# Shaping a nanobody against a UEV domain-containing protein

Our target is a UEV domain-containing protein from Didymodactylos carnosus.

Target sequence: MAKQSQNEIDTMITKVKPKNRDLIRRDIMQALQRPASNLLLKINPYYFNDGSFKDLLCLAGTVAVNYKGNRYNIPIEIWLTDDHPNNPPMCYVKPTPDMYIAASANVESDGHIVIPYLKSWRHPSSDLANLIAQMSDVFGIQPPVYSNPSGANVARTPYPTQGRHI

Starting nanobody, numbered sequentially along the chain: EVQLQASGGGLVQAGGSLRLSCAASGSGFRILAMAWYRQSPGKERELVAKSGKKSTYYADSVKGRFTISNDAAKNTVDLQMNSLKPEDTAVYYCNAGFRRYGGPPTDVEEVWGQGTQVTVSS

Predicted starting complex, target first:
């Protein structure tokens, strides 16, 4: 995957004009430099439940997990609020067409990630790099997605299969 | 499948008015926002106005002259363009952001209508 230059990242931050530009830039850069993450920064419209919308910075791609001795790449999005890092990011599992959300205490049926690290988010002790590490740990114990064995596309995306799915 | 049909373009003298209309058709989705973009030759497509349930956006170049309105029951969006200037000459495109029923909240898709020419003569 091609890495984004610092200039590309700075251009996106300048376009979005978040309230805490220096803090958000540092947090993004630290998250993107993690060796286990495969994320890219994007600008996309976010639609809030109250019917409002705003273009936000979003880290999108995969996070690596180890589940029962095997490595898997879990598709996710991390959406940064206008006041990041003062508020927790909005995080989602983004299933591909051949996978399904495995709802749990840590992920809602719509893919919304609700792990304890996000619930207790507090700047400056919380940051994106540690959030990604927490996702890897939590989802390594209980993955947030599975593929249907009868329709599984094992060659494309190595995801855990639901062993008793018949 | 979601399709957009735009209408209302044409030729008008400077200082005049036009009203563009766009209707979304299809089923199995919820429209989150509808927008008008425009593109002049040799320039990038630019957002002119965007209307969601509780949000409205206008480009600085059209504030006070253009009014966007939507009808969620009909899935239509209109752009009332007043005090038109030659600089407003462009192909105007309707755009909709939508979510399919049952999908994740960030699974927003976009669809584009056919462009409609607006020409403002001096």

All the structures and binding effects we discuss are computed predictions rather than measurements.

## CDR2 and target Gly51

We begin with Ser51→Glu + Gly52→Arg + Lys53→Gln in the binder's CDR2. The serine and glycine graze target Phe53, the glycine also brushes target Gly51, and the lysine shares a backbone hydrogen bond with that same Gly51. Predicted binding is far weaker than for the starting nanobody, which remains our parent sequence, the best so far. No reliable pose emerges. Larger, charged side chains may crowd this turn, but we cannot single out one change.

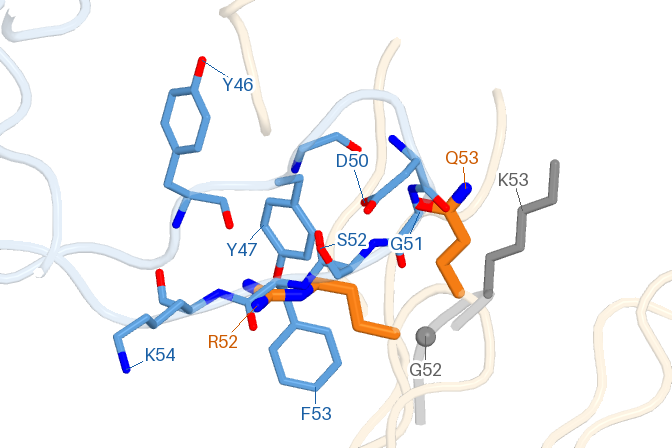
Gly52→Arg + Lys53→Gln laid onto the earlier pose near target Asp50, Gly51, Ser52 and Phe53, with old side chains gray, new ones orange and target residues blue. Each close-up shows one of several predicted models, with close polar atoms joined by dashes; the description keeps to bonds found in a majority of the models.

## Around target Tyr47 and Phe53

Now take Leu32→Tyr in CDR1, where the leucine rests against target Tyr47. This design ranks far worse and cannot be placed on the target with confidence. Two tyrosines can stack well, but here there is probably no room for a second ring.

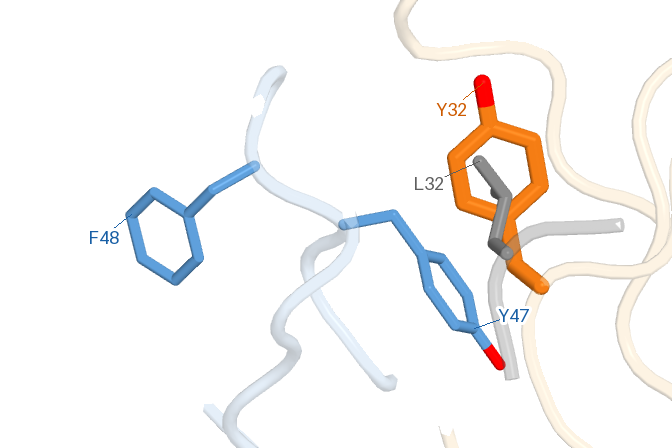
Leu32→Tyr beside target Tyr47 and Phe48.

Gly97→Pro replaces a CDR3 glycine that only skims target Tyr47. Predicted affinity increases greatly, and the change enters the parent sequence. The proline ring now lies against that tyrosine, while binder Ala33 loses its contact with it. Proline plausibly helps by adding nonpolar surface and stiffening the base of the loop.

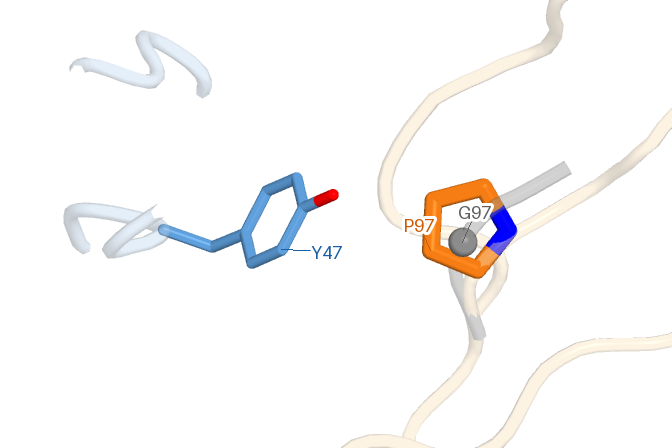
Gly97→Pro beside target Tyr47.

Binder Ala33, in CDR1, still touches target Phe53, and Ala33→Gly removes its methyl group. The change is computed to be strongly unfavorable, leaving no dependable pose. A lost nonpolar contact and a looser backbone could both contribute.

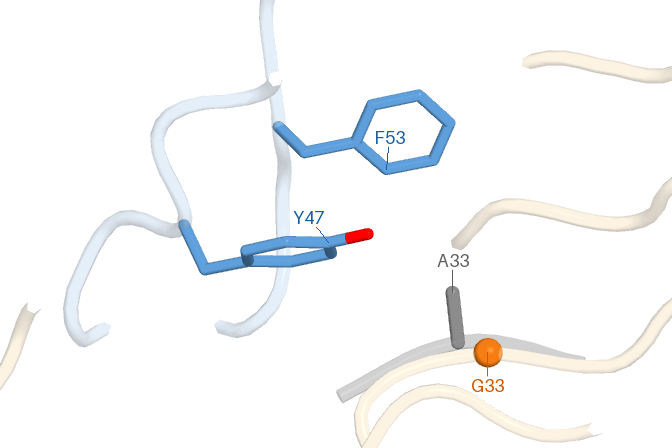
Ala33→Gly with target Tyr47 and Phe53.

What about more side chain? Ala33→Leu enlarges the group that meets target Phe53. Predicted binding is much weaker. The complex is again uncertain, and we may suspect that the space is too small for leucine.

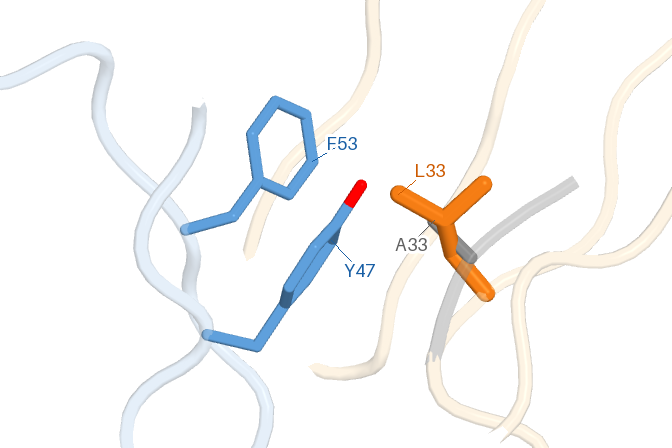
Ala33→Leu with target Tyr47 and Phe53.

Next door, Leu32→Val shortens the side chain lying against target Tyr47. The design ranks worse. Valine still reaches the tyrosine and binder Tyr57 gains contact with target Phe53, but other contacts fall away, including that of binder Ala33 with the same ring. Valine may fill the space less well and let the binder shift.

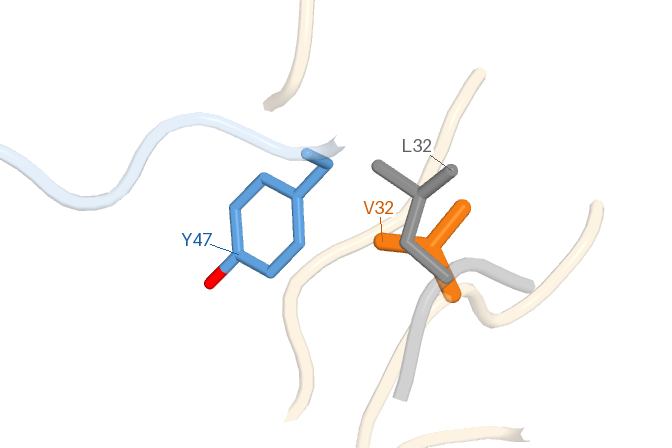
Leu32→Val beside target Tyr47.

In CDR2, Lys50→Trp replaces a lysine that hydrogen-bonds to target Tyr47 and lies along both that ring and target Phe53. Predicted affinity decreases sharply. Tryptophan touches both rings but bonds to the backbone of target Gly51 instead. Binder Lys53 lets go of Gly51, and binder residues 53 to 55 form bonds to the backbone of target Asp50. The bulky indole seems to push the loop out of register, so new hydrogen bonds need not mean progress.

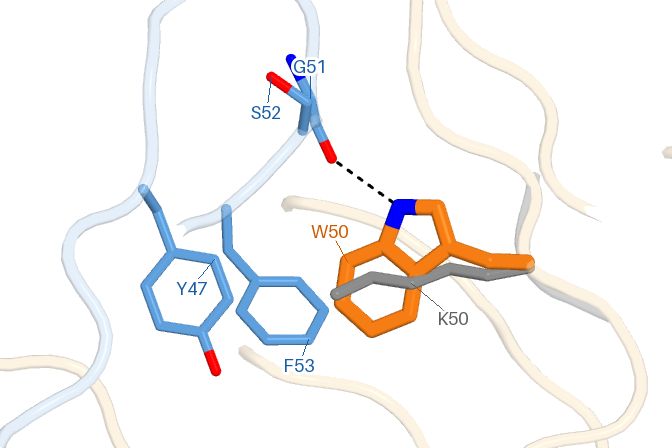
Lys50→Trp, with the old binder laid onto the new pose, near target Tyr47, Gly51, Ser52 and Phe53.

Ala33→Ile puts a side chain that branches close to the backbone where alanine meets target Phe53. This ranks far worse, with no trustworthy pose. As with leucine, crowding is the likely cause.

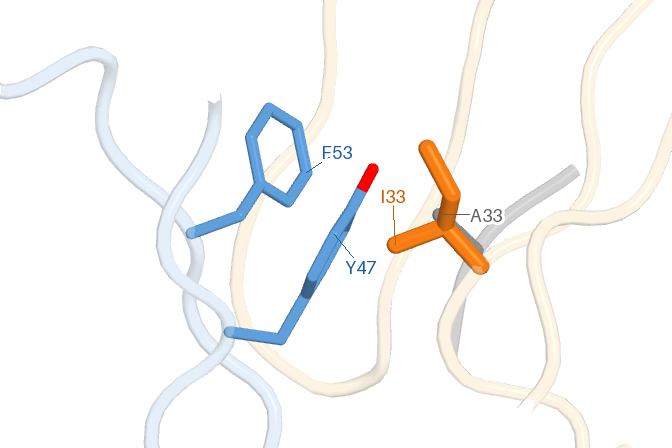
Ala33→Ile with target Tyr47 and Phe53.

With Leu32→Ala, we cut the leucine against target Tyr47 down to a methyl group. Predicted binding is weaker. Alanine keeps a contact with the ring, and binder Tyr57 picks up target Phe53. Taken with valine and tyrosine, this suggests that leucine offers useful nonpolar surface without overfilling the site.

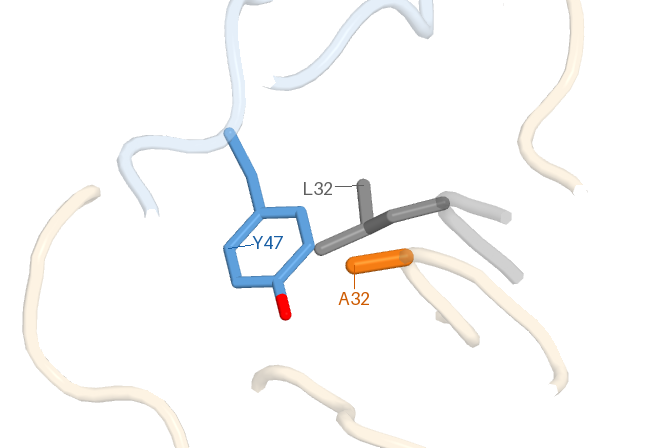
Leu32→Ala beside target Tyr47.

## The target's Asn49–Asp50 turn and its flanking strands

Consider Lys54→Arg in CDR2. The lysine touches target Asp50 and Ser52, and its backbone bonds to that of target Gly51. Predicted affinity is essentially unchanged, so the parent sequence keeps lysine. Arginine preserves those contacts and adds a salt bridge to target Asp50, whose benefit may be offset by the cost of drawing both charges away from water.

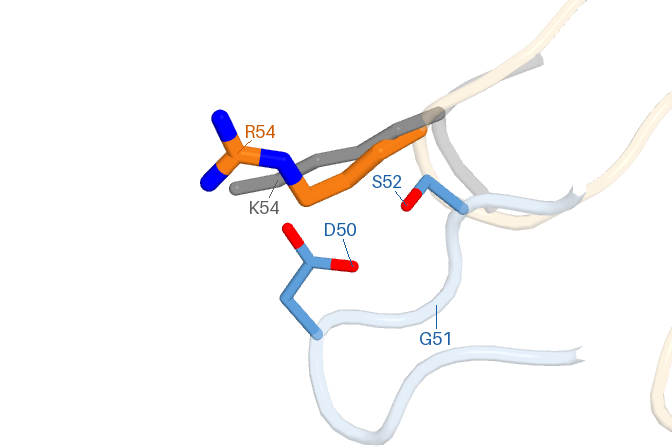
Lys54→Arg with target Asp50, Gly51 and Ser52.

Arg30→Tyr exchanges a CDR1 arginine that has only a glancing contact with target Asn49. It is computed to be unfavorable. Tyrosine finds no lasting partner, while binder Arg99 gains a bond to the backbone of target Tyr47 and binder Pro105 loses touch with target Tyr92. These contacts do not clearly explain the result.

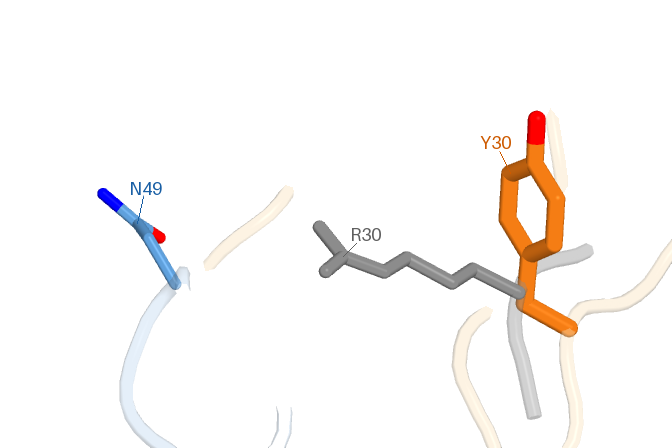
Arg30→Tyr near target Asn49.

Lys50→Arg keeps the positive charge where lysine bonds to target Tyr47 and leans on target Phe53. Predicted affinity decreases. Arginine lies against target Pro45 and Phe53 but leaves Tyr47, and binder Thr106 loses a hydrogen bond to target Lys94. Both arginine and tryptophan give up the bond to Tyr47, which suggests that lysine's geometry matters beyond its charge.

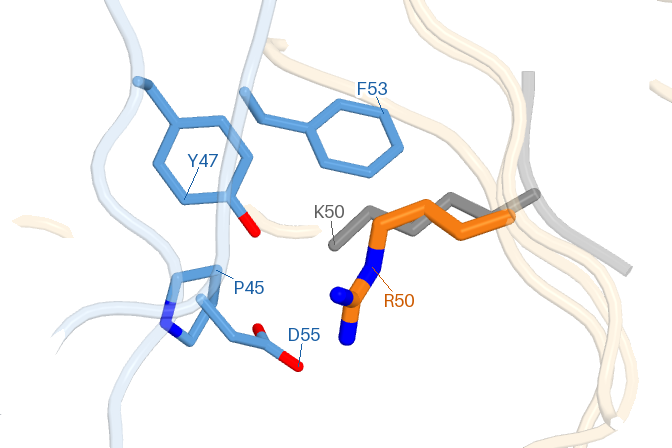
Lys50→Arg among target Pro45, Tyr47, Phe53 and Asp55.

## CDR3 near target Tyr92, Lys94 and Asp110

Lys50→Phe + Ser51→Trp + Thr106→Lys spans two binder loops. The lysine engages target Tyr47 and Phe53, and the serine brushes the latter. The threonine nestles among target Tyr46, Trp79 and Tyr92, hydrogen-bonding to target Glu77 and Lys94. The design ranks far worse and yields no convincing pose. Phenylalanine cannot supply lysine's hydrogen bond, and the new lysine may repel target Lys94, but the effects cannot be separated.

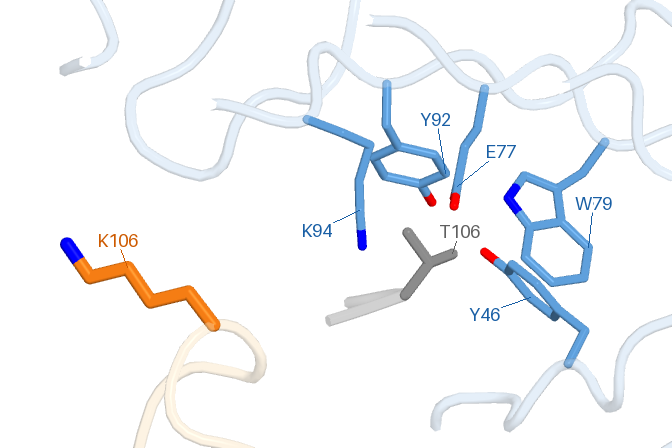
Thr106→Lys laid onto the earlier pose, with target Tyr46, Glu77, Trp79, Tyr92 and Lys94.

Pro104→Ser replaces a CDR3 proline that sits against target Asp110. Predicted binding is stronger, and serine joins Pro97 in the parent sequence. It hydrogen-bonds to the backbone of target Asp110, so a small polar residue may suit this loop better than proline, which has no hydrogen to donate.

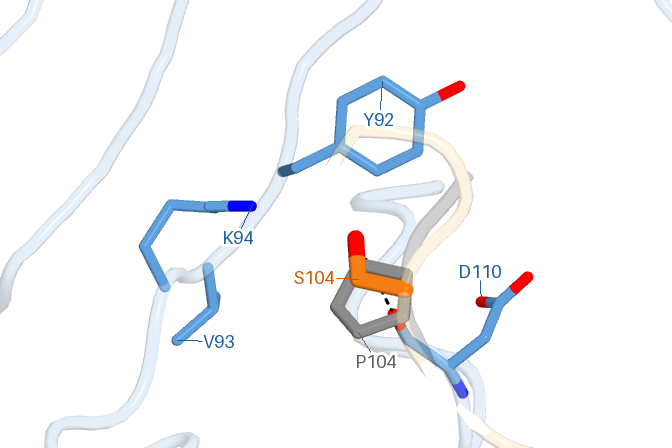
Pro104→Ser near target Tyr92, Val93, Lys94 and Asp110.

Now we have Lys50→Trp + Ser51→Met + Ser104→Asp. These replace the lysine against target Tyr47 and Phe53, the serine grazing Phe53, and the serine bonded to target Asp110. The combination is computed to be highly unfavorable, and its placement is unresolved. Tryptophan alone is costly in an earlier parent sequence, and aspartate could add repulsion from target Asp110.

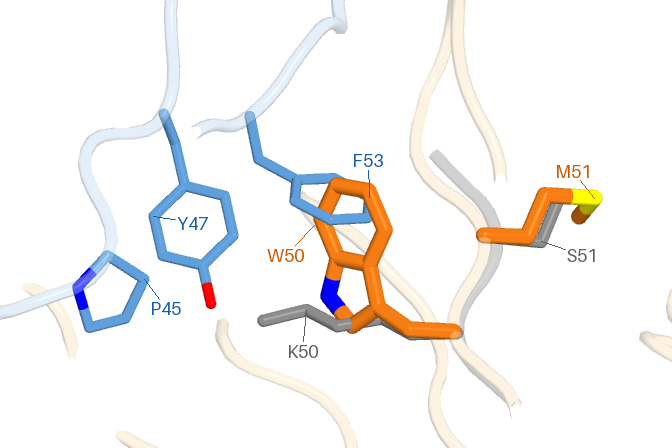
Lys50→Trp + Ser51→Met laid onto the earlier pose, with target Pro45, Tyr47 and Phe53.

## The target strand from Gly51 to Phe53

Ala33→Phe offers an aromatic ring where alanine touches target Phe53. Predicted affinity decreases steeply, and no credible pose is found. Glycine and three larger residues all fare poorly here, which points to a narrow tolerance for size.

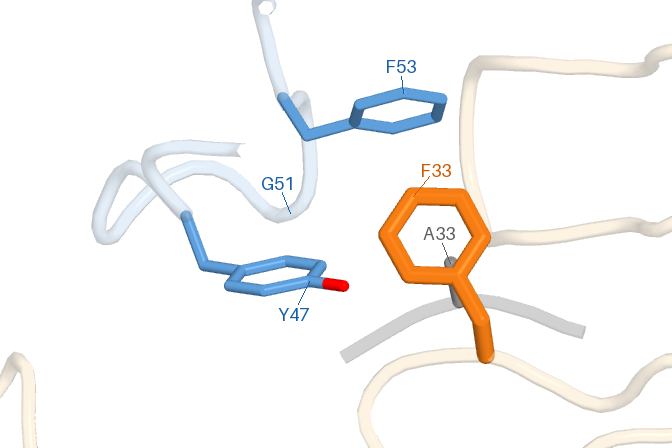
Ala33→Phe with target Tyr47, Gly51 and Phe53.

In Gly52→Ser + Thr56→Ser + Tyr101→Pro, the glycine lightly touches target Gly51 and Phe53, the threonine skims Phe53, and the CDR3 tyrosine has no stable target contact. This design ranks better, and all three changes are carried forward. Binder Ser52 bonds to the backbone of target Gly51 and rests against target Phe53, while Ser56 and Pro101 add no contacts. Binder Lys53 loses its backbone bond to target Gly51, and binder Arg99 gains a bond to the backbone of target Tyr47. The new Ser52 is a plausible contributor, but no design tests it alone.

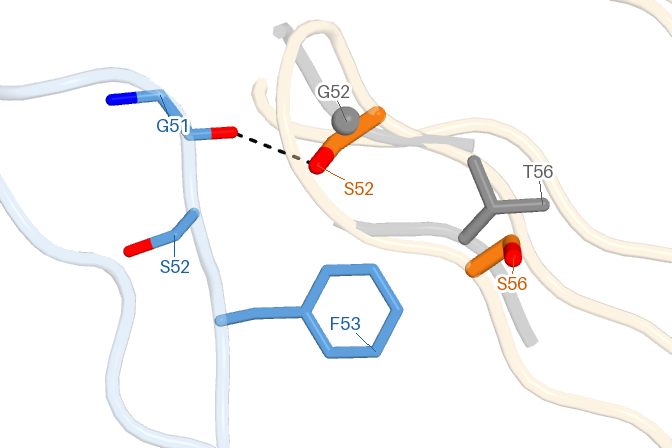
Gly52→Ser + Thr56→Ser beside target Gly51, Ser52 and Phe53.

## The interface as a whole

The best design overall carries Gly52→Ser + Thr56→Ser + Gly97→Pro + Tyr101→Pro + Pro104→Ser. It ranks far better than the starting nanobody, and its interface is predicted with confidence.

Final sequence: EVQLQASGGGLVQAGGSLRLSCAASGSGFRILAMAWYRQSPGKERELVAKSSKKSSYYADSVKGRFTISNDAAKNTVDLQMNSLKPEDTAVYYCNAPFRRPGGSPTDVEEVWGQGTQVTVSS

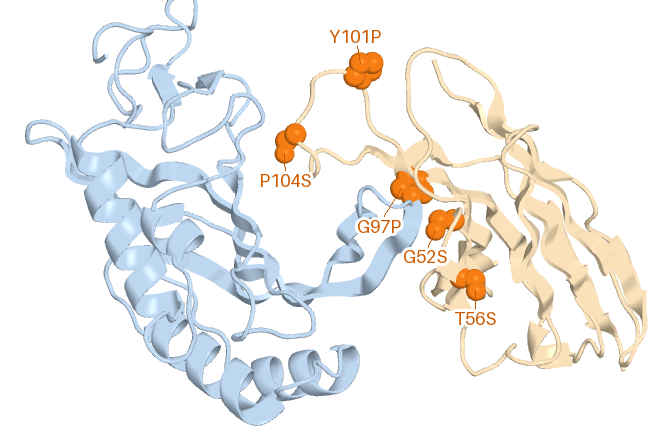
The final complex, with the target pale blue, the binder pale orange and side chains that differ from the start as orange spheres.

So what does this target want? The predictions favor a close fit around target Tyr47 and Phe53. On the binder, that means a medium-sized aliphatic leucine at 32, a small alanine at 33, a compact proline at 97, and a lysine at 50 that both covers the rings and donates a hydrogen bond. Binder Val108 and Tyr57 add further cover.

Along the target strand from Gly51 to Phe53, the favored design bonds to the backbone through small serines at binder positions 52 and 55 and the main chain at 54, where lysine and arginine do about equally well.

In CDR3, it keeps Thr106 among target Tyr46, Trp79 and Tyr92, bonded to target Glu77 and Lys94, with the acidic binder Asp107 paired to that lysine. Serine is preferred to proline at binder position 104, although its bond to target Asp110 is not among the final model's main contacts.

The predictions argue against resizing binder residues 32 or 33, replacing its Lys50, putting tyrosine at its position 30, or loading CDR2 with several bulky side chains. They favor compact changes that preserve the fit around the target's two rings.